# Fitting a minibinder to a tetratricopeptide repeat protein

A protein surface that mixes hydrophobic and charged side chains poses two chemical problems. A binder gains by covering nonpolar groups, but any polar group it strips of water needs a new partner. The target here, a tetratricopeptide repeat protein, presents such a mixture across several helices and a loop.

Target sequence: MEINENIQVERNLKAIEFEKAGEIEKAIALYEENSNEGFKGNHSYDRLATIYKNQNDIDNEIRILEKAILIYEEITLEDRLEGMPKLFRFKNRLEKALQTKALLAKQKKKKL

The binder has 69 residues, with two helices joined by an aspartate-rich loop.

Starting sequence: QSEVEKKLNSAYSQLRDLFNNGPPGDDGDDDDDDSEETKAWYKKYDEIKKKYDKYSKEDKELKALEAKQ

A model of the two together, with the target as the first chain:
């Protein structure tokens, strides 16, 4: 059964307020529920990727960006003008995250 | 449908659209442009959320009064 879009909006509303209150883990949980349901929008994926980046959780950052790309490939098939800018942004973020992961692996061996 | 309810539904719709399209992520090395765009998004979110909370409260109060009739 398809998920009620109103519930996904309510999760985003609660999550952003949790972020403002500094309750980041509660915000993550709500955004992850939207991601698991395939939320067809930007907010949940953008926030999760940014939160995981700020936590230096590169693997979860990459996972969420890959999910966002899949969602926005679907959106872009439905409406190229609406989907393409976000798809491009998520792809660029993924490329940078992959480069960062490769760099961190090299630095772990040499620099510190 | 009351005027308050119409305004509440409009604010809700604006929040939904805002979540569909933002905030813009950190997609550049320099964060000044991304930071300013993100700040603008949250400013717009705060403005619409304030209206939503106001109209939500007014709508609940109106419906509570009507239920007492």
């Amino acid at each position: 059964m398809e998920i009620n879009e109103n519930i996904q909006v309510e999760r985003n509303l609660k999550a952003i307020e949790f972020e403002k209150a500094g309750e980041i883990e509660k915000a993550i949980a709500l955004y992850e529920e939207n991601s698991n349901e395939g939320f067809k929008g930007n907010h949940s994926y953008d926030r999760l990727a940014t939160i995981y980046k700020n936590q230096n959780d590169i693997d979860n950052e990459i996972r969420i960006l890959e999910k966002a790309i899949l969602i926005y490939e679907e959106i872009t098939l439905e409406d190229r003008l609406e989907g393409m800018p976000k798809l491009f942004r998520f792809k660029n973020r993924l490329e940078k995250a992959l480069q960062t992961k490769a760099l961190l692996a090299k630095q772990k061996k040499k620099k510190l | 449908q009351s005027e308050v309810e119409k305004k509440l539904n409009s604010a809700y719709s604006q929040l939904r659209d805002l979540f569909n399209n933002g905030p813009p992520g950190d997609d550049g090395d320099d964060d000044d442009d991304d930071s300013e765009e993100t700040k603008a998004w949250y400013k717009k979110y705060d403005e619409i959320k304030k209206k939503y909370d106001k109209y939500s409260k007014e709508d609940k109060e109106l419906k509570a009064l009507e239920a007492k009739q």

Every verdict on binding comes from scoring a predicted interface, so structures and outcomes alike are computed rather than measured. Each mutant is made from the running best, initially the starting design, and compared with it.

## D26L + E37D

Binder Asp26, in the loop, forms a salt bridge with target Lys53 and becomes leucine. Binder Glu37, in helix 2, has no regular partner on the target and shortens to aspartate.

The mutant scores level with the running best and is set aside. Leu26 rests against target Asp46, and its backbone hydrogen-bonds to target Arg89. Binder Asp33 gains a salt bridge with target Arg47, while binder Asn20 and Asn21 lose backbone hydrogen bonds. These gains and losses may cancel.

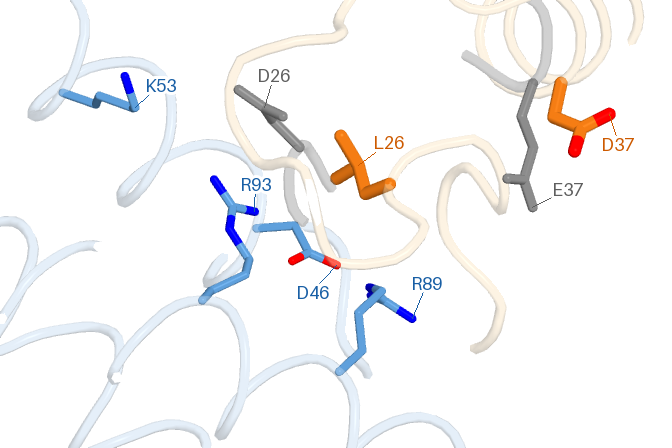
D26L + E37D near target Asp46, Lys53, Arg89 and Arg93, with old side chains gray, new ones orange and target residues blue. Here and below, any dashes link polar atoms that lie close in one sampled model; the discussion ignores those that don't recur across predictions.

## N21E

Binder Asn21 ends helix 1, where its backbone hydrogen-bonds to target Lys86. Glutamate adds a negative charge.

The predicted effect is neutral, and Asn21 stays. The Glu21 backbone bonds to target Asn42 as well as Lys86, and binder Asp33 pairs with target Arg47, but binder Gly22 and Pro23 lose their bonds to Asn42. A position that works through its backbone may depend little on its side chain.

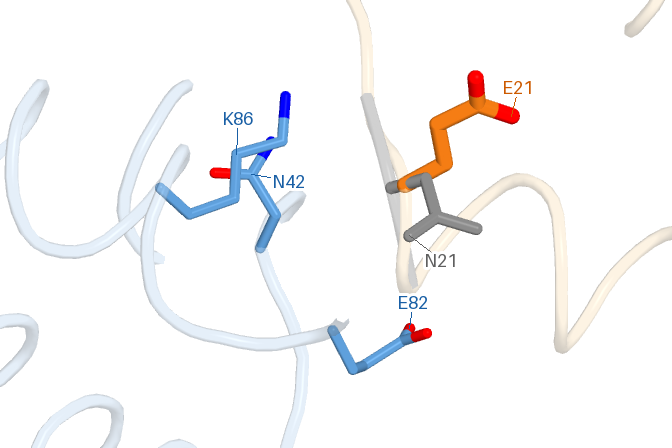
N21E beside target Asn42, Glu82 and Lys86.

## L15E + D26V

Binder Leu15, in helix 1, lies against target Leu13 and becomes glutamate. Binder Asp26, the partner of target Lys53, becomes valine.

This pair scores below the running best and is dropped. Its placement on the target is uncertain, so no new contacts can be assigned. Burying a charge against leucine is a plausible cost, although the branched valine could also restrict the loop.

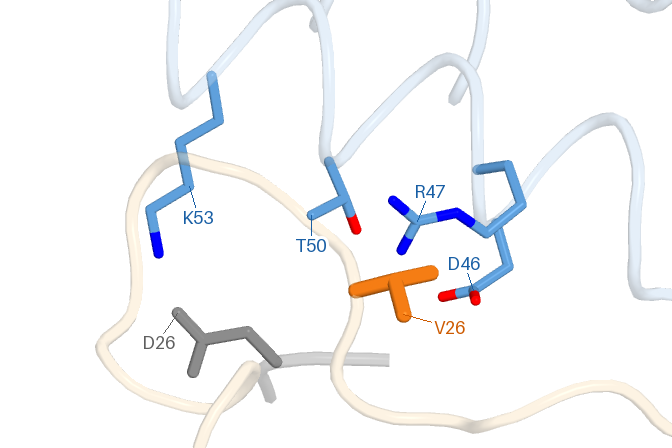
D26V, overlaid on the earlier design's pose, near target Asp46, Arg47, Thr50 and Lys53.

## D46L

The binder's own Asp46, in helix 2, forms a salt bridge with target Lys20. Leucine has a similar outline without the charge.

The predicted effect is negative, and the aspartate stays. No dependable arrangement of the complex emerges. Leucine cannot pair with lysine's charged tip, which suggests that the salt bridge helps position helix 2.

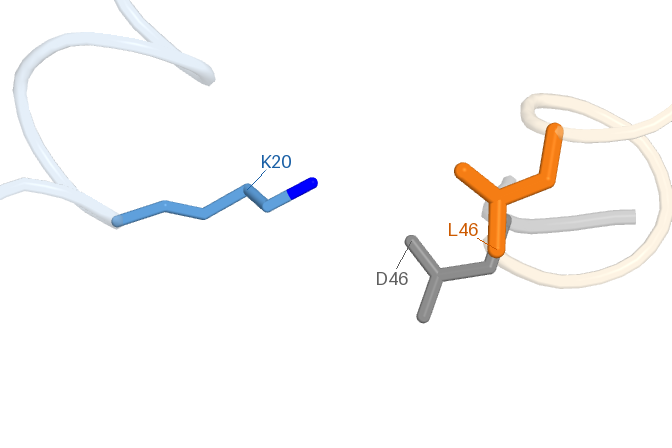
D46L opposite target Lys20.

## G22L + K49I

Binder Gly22 opens the loop, with backbone hydrogen bonds to target Asn42 and His43. Binder Lys49, in helix 2, lies across target Leu13. They become leucine and isoleucine, respectively.

The mutant scores far below the running best and is discarded, with its docking unresolved. Glycine permits backbone angles that leucine resists, so the turn may be disrupted, but the loss of the long lysine could also contribute.

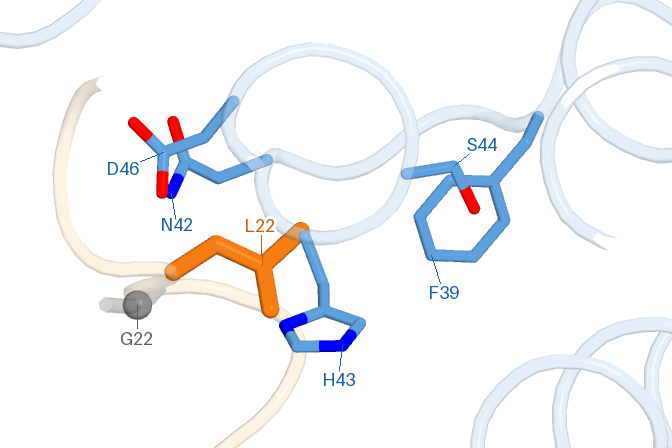
G22L, overlaid on the earlier design's pose, among target Phe39, Asn42, His43, Ser44 and Asp46.

## G28V

Farther along the loop, binder Gly28 only grazes target Lys96. Valine adds bulk and limits backbone freedom.

The predicted effect is neutral, so the mutation is not kept. Val28 makes no consistent contact with the target, and this stretch of loop seems to have room for it.

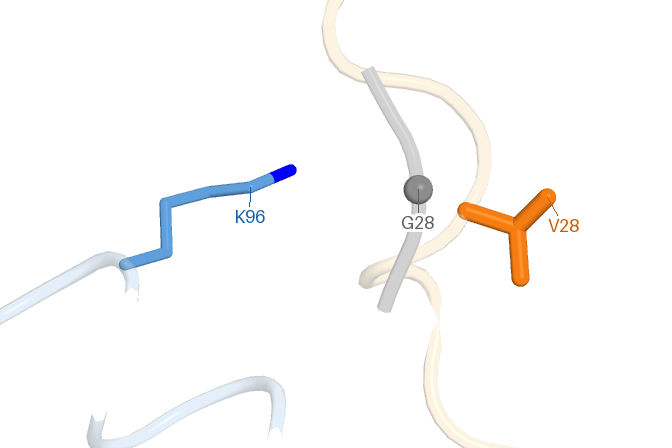
G28V near target Lys96.

## K49R

Binder Lys49, which covers part of target Leu13, becomes arginine, another long, positively charged residue.

This mutant scores on a par with the running best, and lysine remains. Arg49 still covers Leu13 and adds a salt bridge with target Glu17, while the backbone of binder Pro24 bonds to target Arg89. However, binder Tyr45 loses its hydrogen bond to Glu17, and binder Trp41 leaves target Ile16. The glutamate appears to swap partners for little net gain.

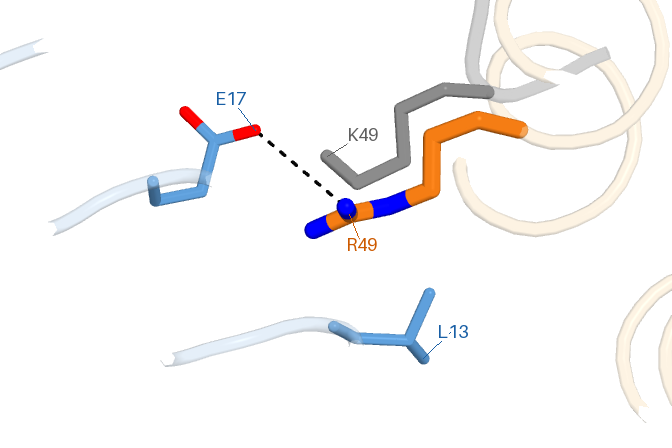
K49R beside target Leu13 and Glu17.

## Y45F

Binder Tyr45, in helix 2, sets its ring against target Leu13 and Ile16 and hydrogen-bonds to target Glu17. Phenylalanine removes only the hydroxyl.

The mutation has a negative predicted effect and is dropped. The binder can no longer be placed reliably. Since the ring is preserved, the hydroxyl's bond at the edge of the hydrophobic patch probably matters, even though the Arg49 mutant manages with a different link to Glu17.

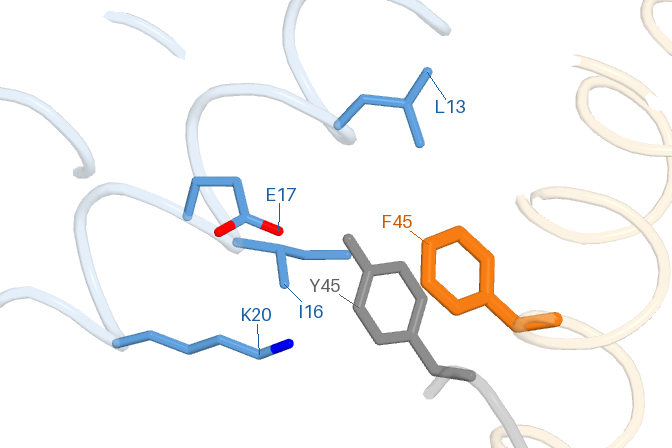
Y45F with target Leu13, Ile16, Glu17 and Lys20.

## D26Q

Binder Asp26 now changes alone, offering target Lys53 an uncharged amide in place of a carboxylate.

The mutant scores about the same as the running best and is not retained. Gln26 merely brushes target Asp46, Thr50, Arg89 and Arg93. As with leucine here, the salt bridge seems dispensable, perhaps because water competes well for charges on a loop.

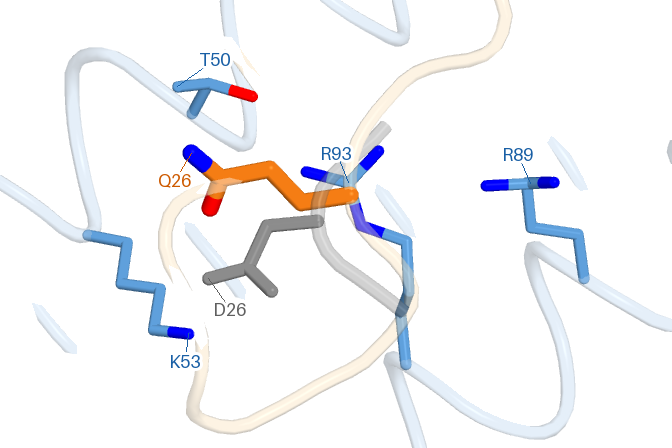
D26Q near target Thr50, Lys53, Arg89 and Arg93.

## F19Y

Binder Phe19, in helix 1, nestles among target Val9, Asn12, Leu13 and His43, and shares a backbone hydrogen bond with His43. Tyrosine adds a hydroxyl to the ring's tip.

The predicted effect is negative, so phenylalanine stays. The mutant has no well-defined position on the target. The pocket may lack space for the hydroxyl, or a partner to repay its removal from water.

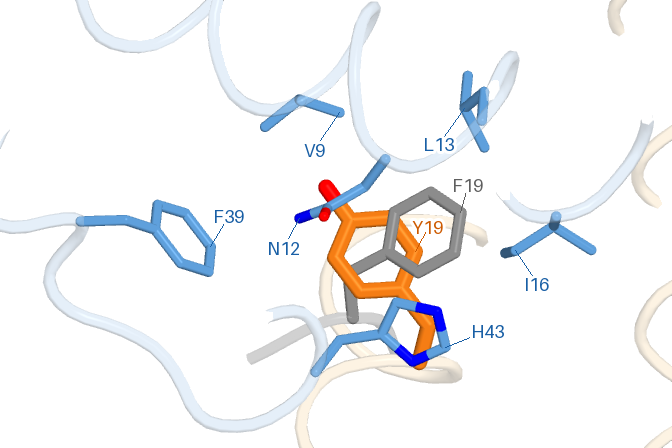
F19Y among target Val9, Asn12, Leu13, Ile16, Phe39 and His43.

## F19H

The same binder Phe19, enclosed by target Val9, Asn12, Leu13 and His43, becomes the smaller, more polar histidine.

Histidine scores below the running best and is rejected, again without a trustworthy model of the complex. Both a larger and a smaller polar ring fare poorly, suggesting that this pocket prefers a fully nonpolar one.

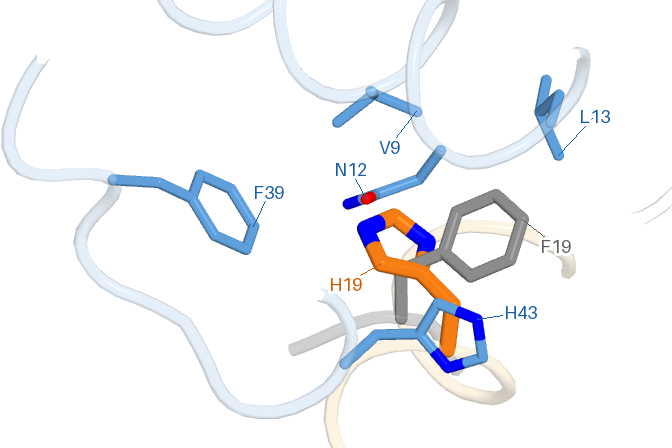
F19H among target Val9, Asn12, Leu13, Phe39 and His43.

## P24Q

Binder Pro24, in the loop, makes only glancing contact with target Asp46 and Arg89. Glutamine is longer and more flexible, and can both donate and accept hydrogen bonds.

The predicted effect is positive, and this mutant becomes the running best. Gln24 hydrogen-bonds to target Asp46 and fits against it and target Lys86 and Arg89. Binder Asp33 pairs with target Arg47, binder Asn21 exchanges its backbone bond to Lys86 for a side-chain bond, and binder Asn20 loses its backbone bonds. The Asp33 bridge also appears in neutral mutants, so glutamine's reach into this polar site is the likelier cause.

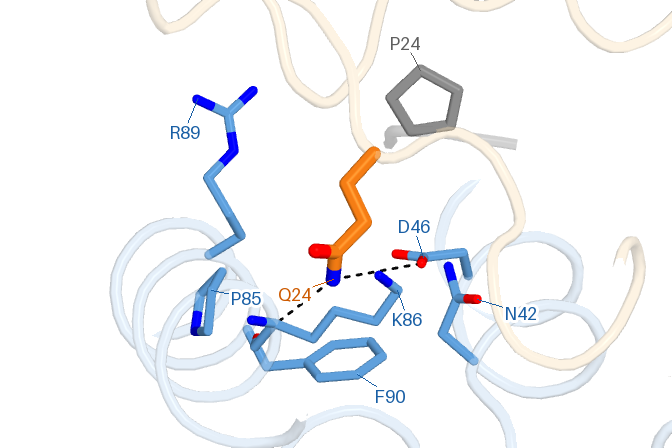
P24Q with target Asn42, Asp46, Pro85, Lys86, Arg89 and Phe90.

## S56A

Binder Ser56, in helix 2, has no lasting contact with the target. It becomes alanine, which generally favors helices.

The mutant ties with the running best, and serine stays. Ala56 is equally uninvolved, so any benefit to the helix apparently does not reach the interface.

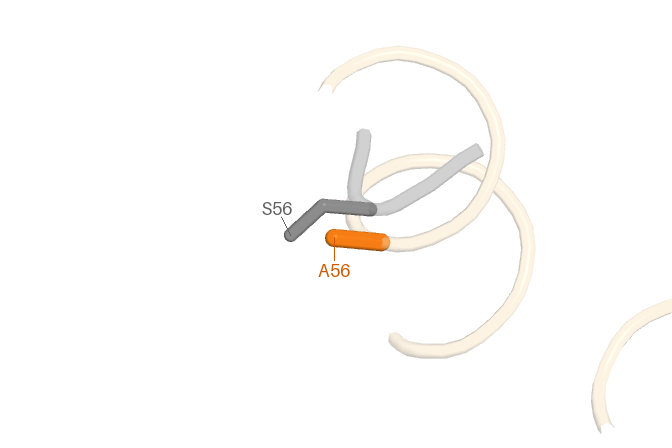
S56A, with no target residue close enough to be drawn.

## Q24W

Binder Gln24 hydrogen-bonds to target Asp46 and lies against it, Lys86 and Arg89. Tryptophan substitutes a large aromatic ring system.

It scores below the running best, which keeps glutamine. Trp24 still meets target Lys86 and Arg89 but loses both interactions with target Asp46. Bulk seems a poor substitute for a flexible polar group here.

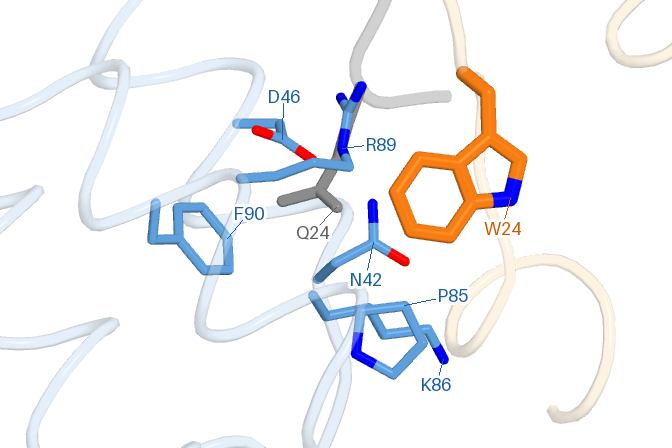
Q24W with target Asn42, Asp46, Pro85, Lys86, Arg89 and Phe90.

## D30E + W41F

Binder Asp30, in the loop, rests against target Arg93 and lengthens to glutamate. Binder Trp41, in helix 2, touches target Ile16 and His43 and shrinks to phenylalanine.

Together they score above the running best, and both are carried forward. Glu30 only skims target Asn54, and Phe41 keeps just the His43 contact. Binder Asn20 regains backbone bonds to target Asn42 and Tyr72, and binder Gly22 gains one to target Lys86. Meanwhile, binder Asn21 and Gln24 lose their hydrogen bonds to target Lys86 and Asp46, respectively. A smaller ring might let the nearby backbone settle, but neither mutation is tested alone.

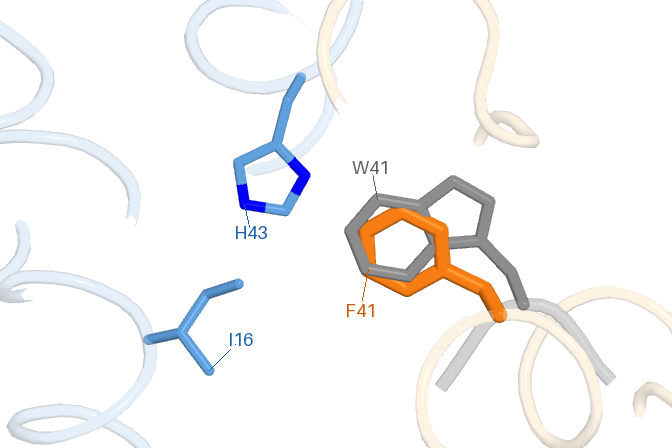
W41F beside target Ile16 and His43.

## L15M + F41H

Binder Leu15, against target Leu13, becomes the more flexible methionine. Binder Phe41, against target His43, becomes histidine.

The predicted effect is strongly negative, and neither mutation is kept. With no reliable docking, contacts cannot explain the result. Either a polar ring or a reshaped aliphatic side chain could disturb the hydrophobic packing.

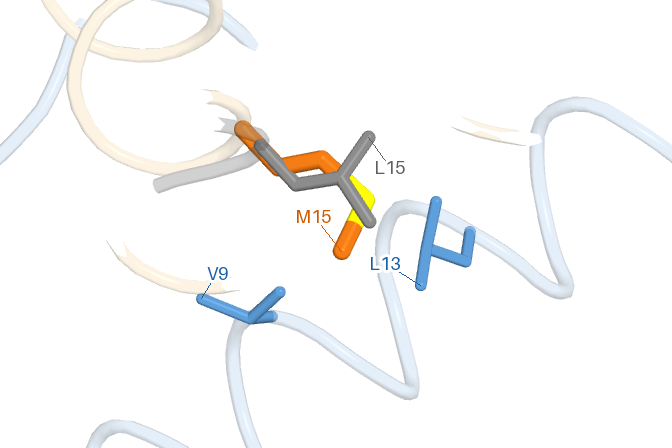
L15M near target Val9 and Leu13.

## Q24P

In the running best, binder Gln24 now hydrogen-bonds to target Asn42, Arg93 and the Lys86 backbone, and touches target Asp46, Lys86, Arg89 and Phe90. This mutation restores the original proline.

The reversion scores below the running best, so glutamine stays. Pro24 scarcely reaches Lys86. Binder Gly22 and Pro23 also lose their backbone bonds to target Asn42, and Gly22 its bond to Lys86, suggesting that glutamine helps hold the neighboring turn in place.

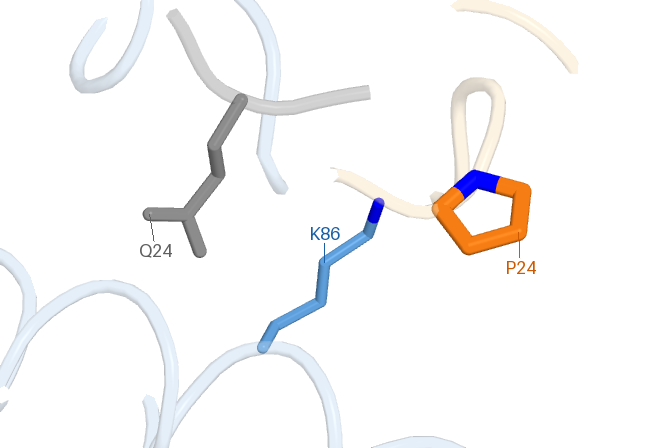
Q24P near target Lys86, with the old binder overlaid on the new pose.

## Y12L

Binder Tyr12, in helix 1, hydrogen-bonds to target Asn6 and leans on both Asn6 and target Val9. Leucine is smaller, and its side chain cannot form hydrogen bonds.

This mutant scores far above the running best and replaces it. Leu12 sits against target Asn6 and Glu10, while binder Leu15 gains contact with target Val9 and binder Tyr52 with target Glu10. Removing the bulky ring may let both helices seat more closely, outweighing the lost bond.

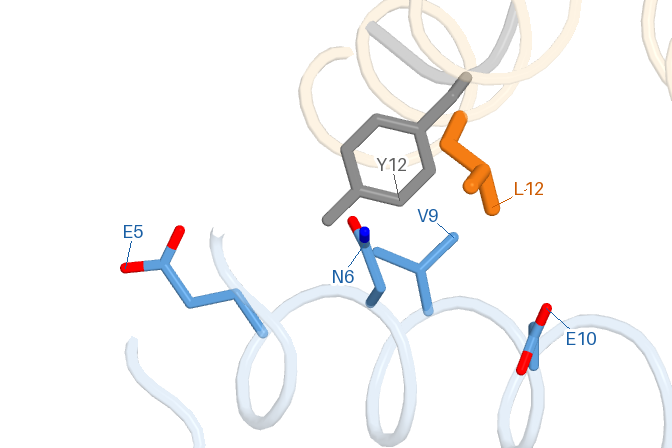
Y12L with target Glu5, Asn6, Val9 and Glu10.

## What this target wants from a binder

The overall best design carries Y12L + P24Q + D30E + W41F and scores far above the start.

Final sequence: QSEVEKKLNSALSQLRDLFNNGPQGDDGDEDDDDSEETKAFYKKYDEIKKKYDKYSKEDKELKALEAKQ

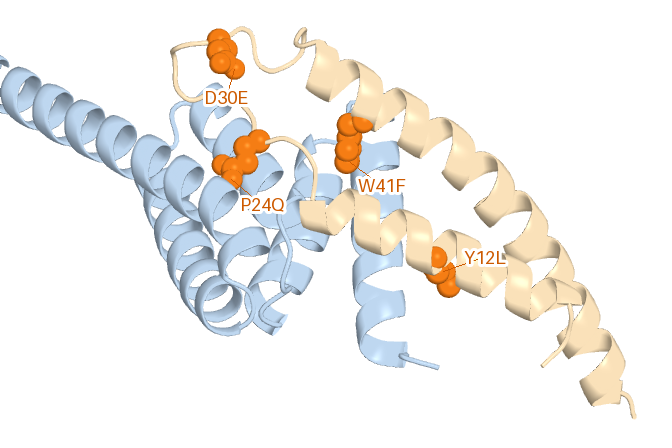
The whole final complex, with the target pale blue, the binder pale orange and side chains that differ from the start as orange spheres.

The predictions favor closely fitted nonpolar side chains around target Val9, Leu13, Ile16 and His43. On the binder, that means phenylalanine at 19 over either polar ring, and leucine over tyrosine at 12. Binder Leu15 and Phe41 also belong to this surface, though their evidence comes only from paired mutations.

Around that patch, the predictions favor specific polar partners: binder Tyr45 for target Glu17, binder Asp46 for target Lys20, and binder Gln24 reaching among target Asn42, Lys86 and Arg93. The binder's turn from Asn20 to Pro23 supplies backbone hydrogen bonds, making glycine the cautious choice at 22.

The predictions argue against removing the binder's Tyr45 hydroxyl or Asp46 charge, and against proline or tryptophan at 24. Binder positions 21, 26, 28, 37 and 56 each accept at least one substitution with little predicted effect, and an added salt bridge does not by itself promise stronger predicted binding.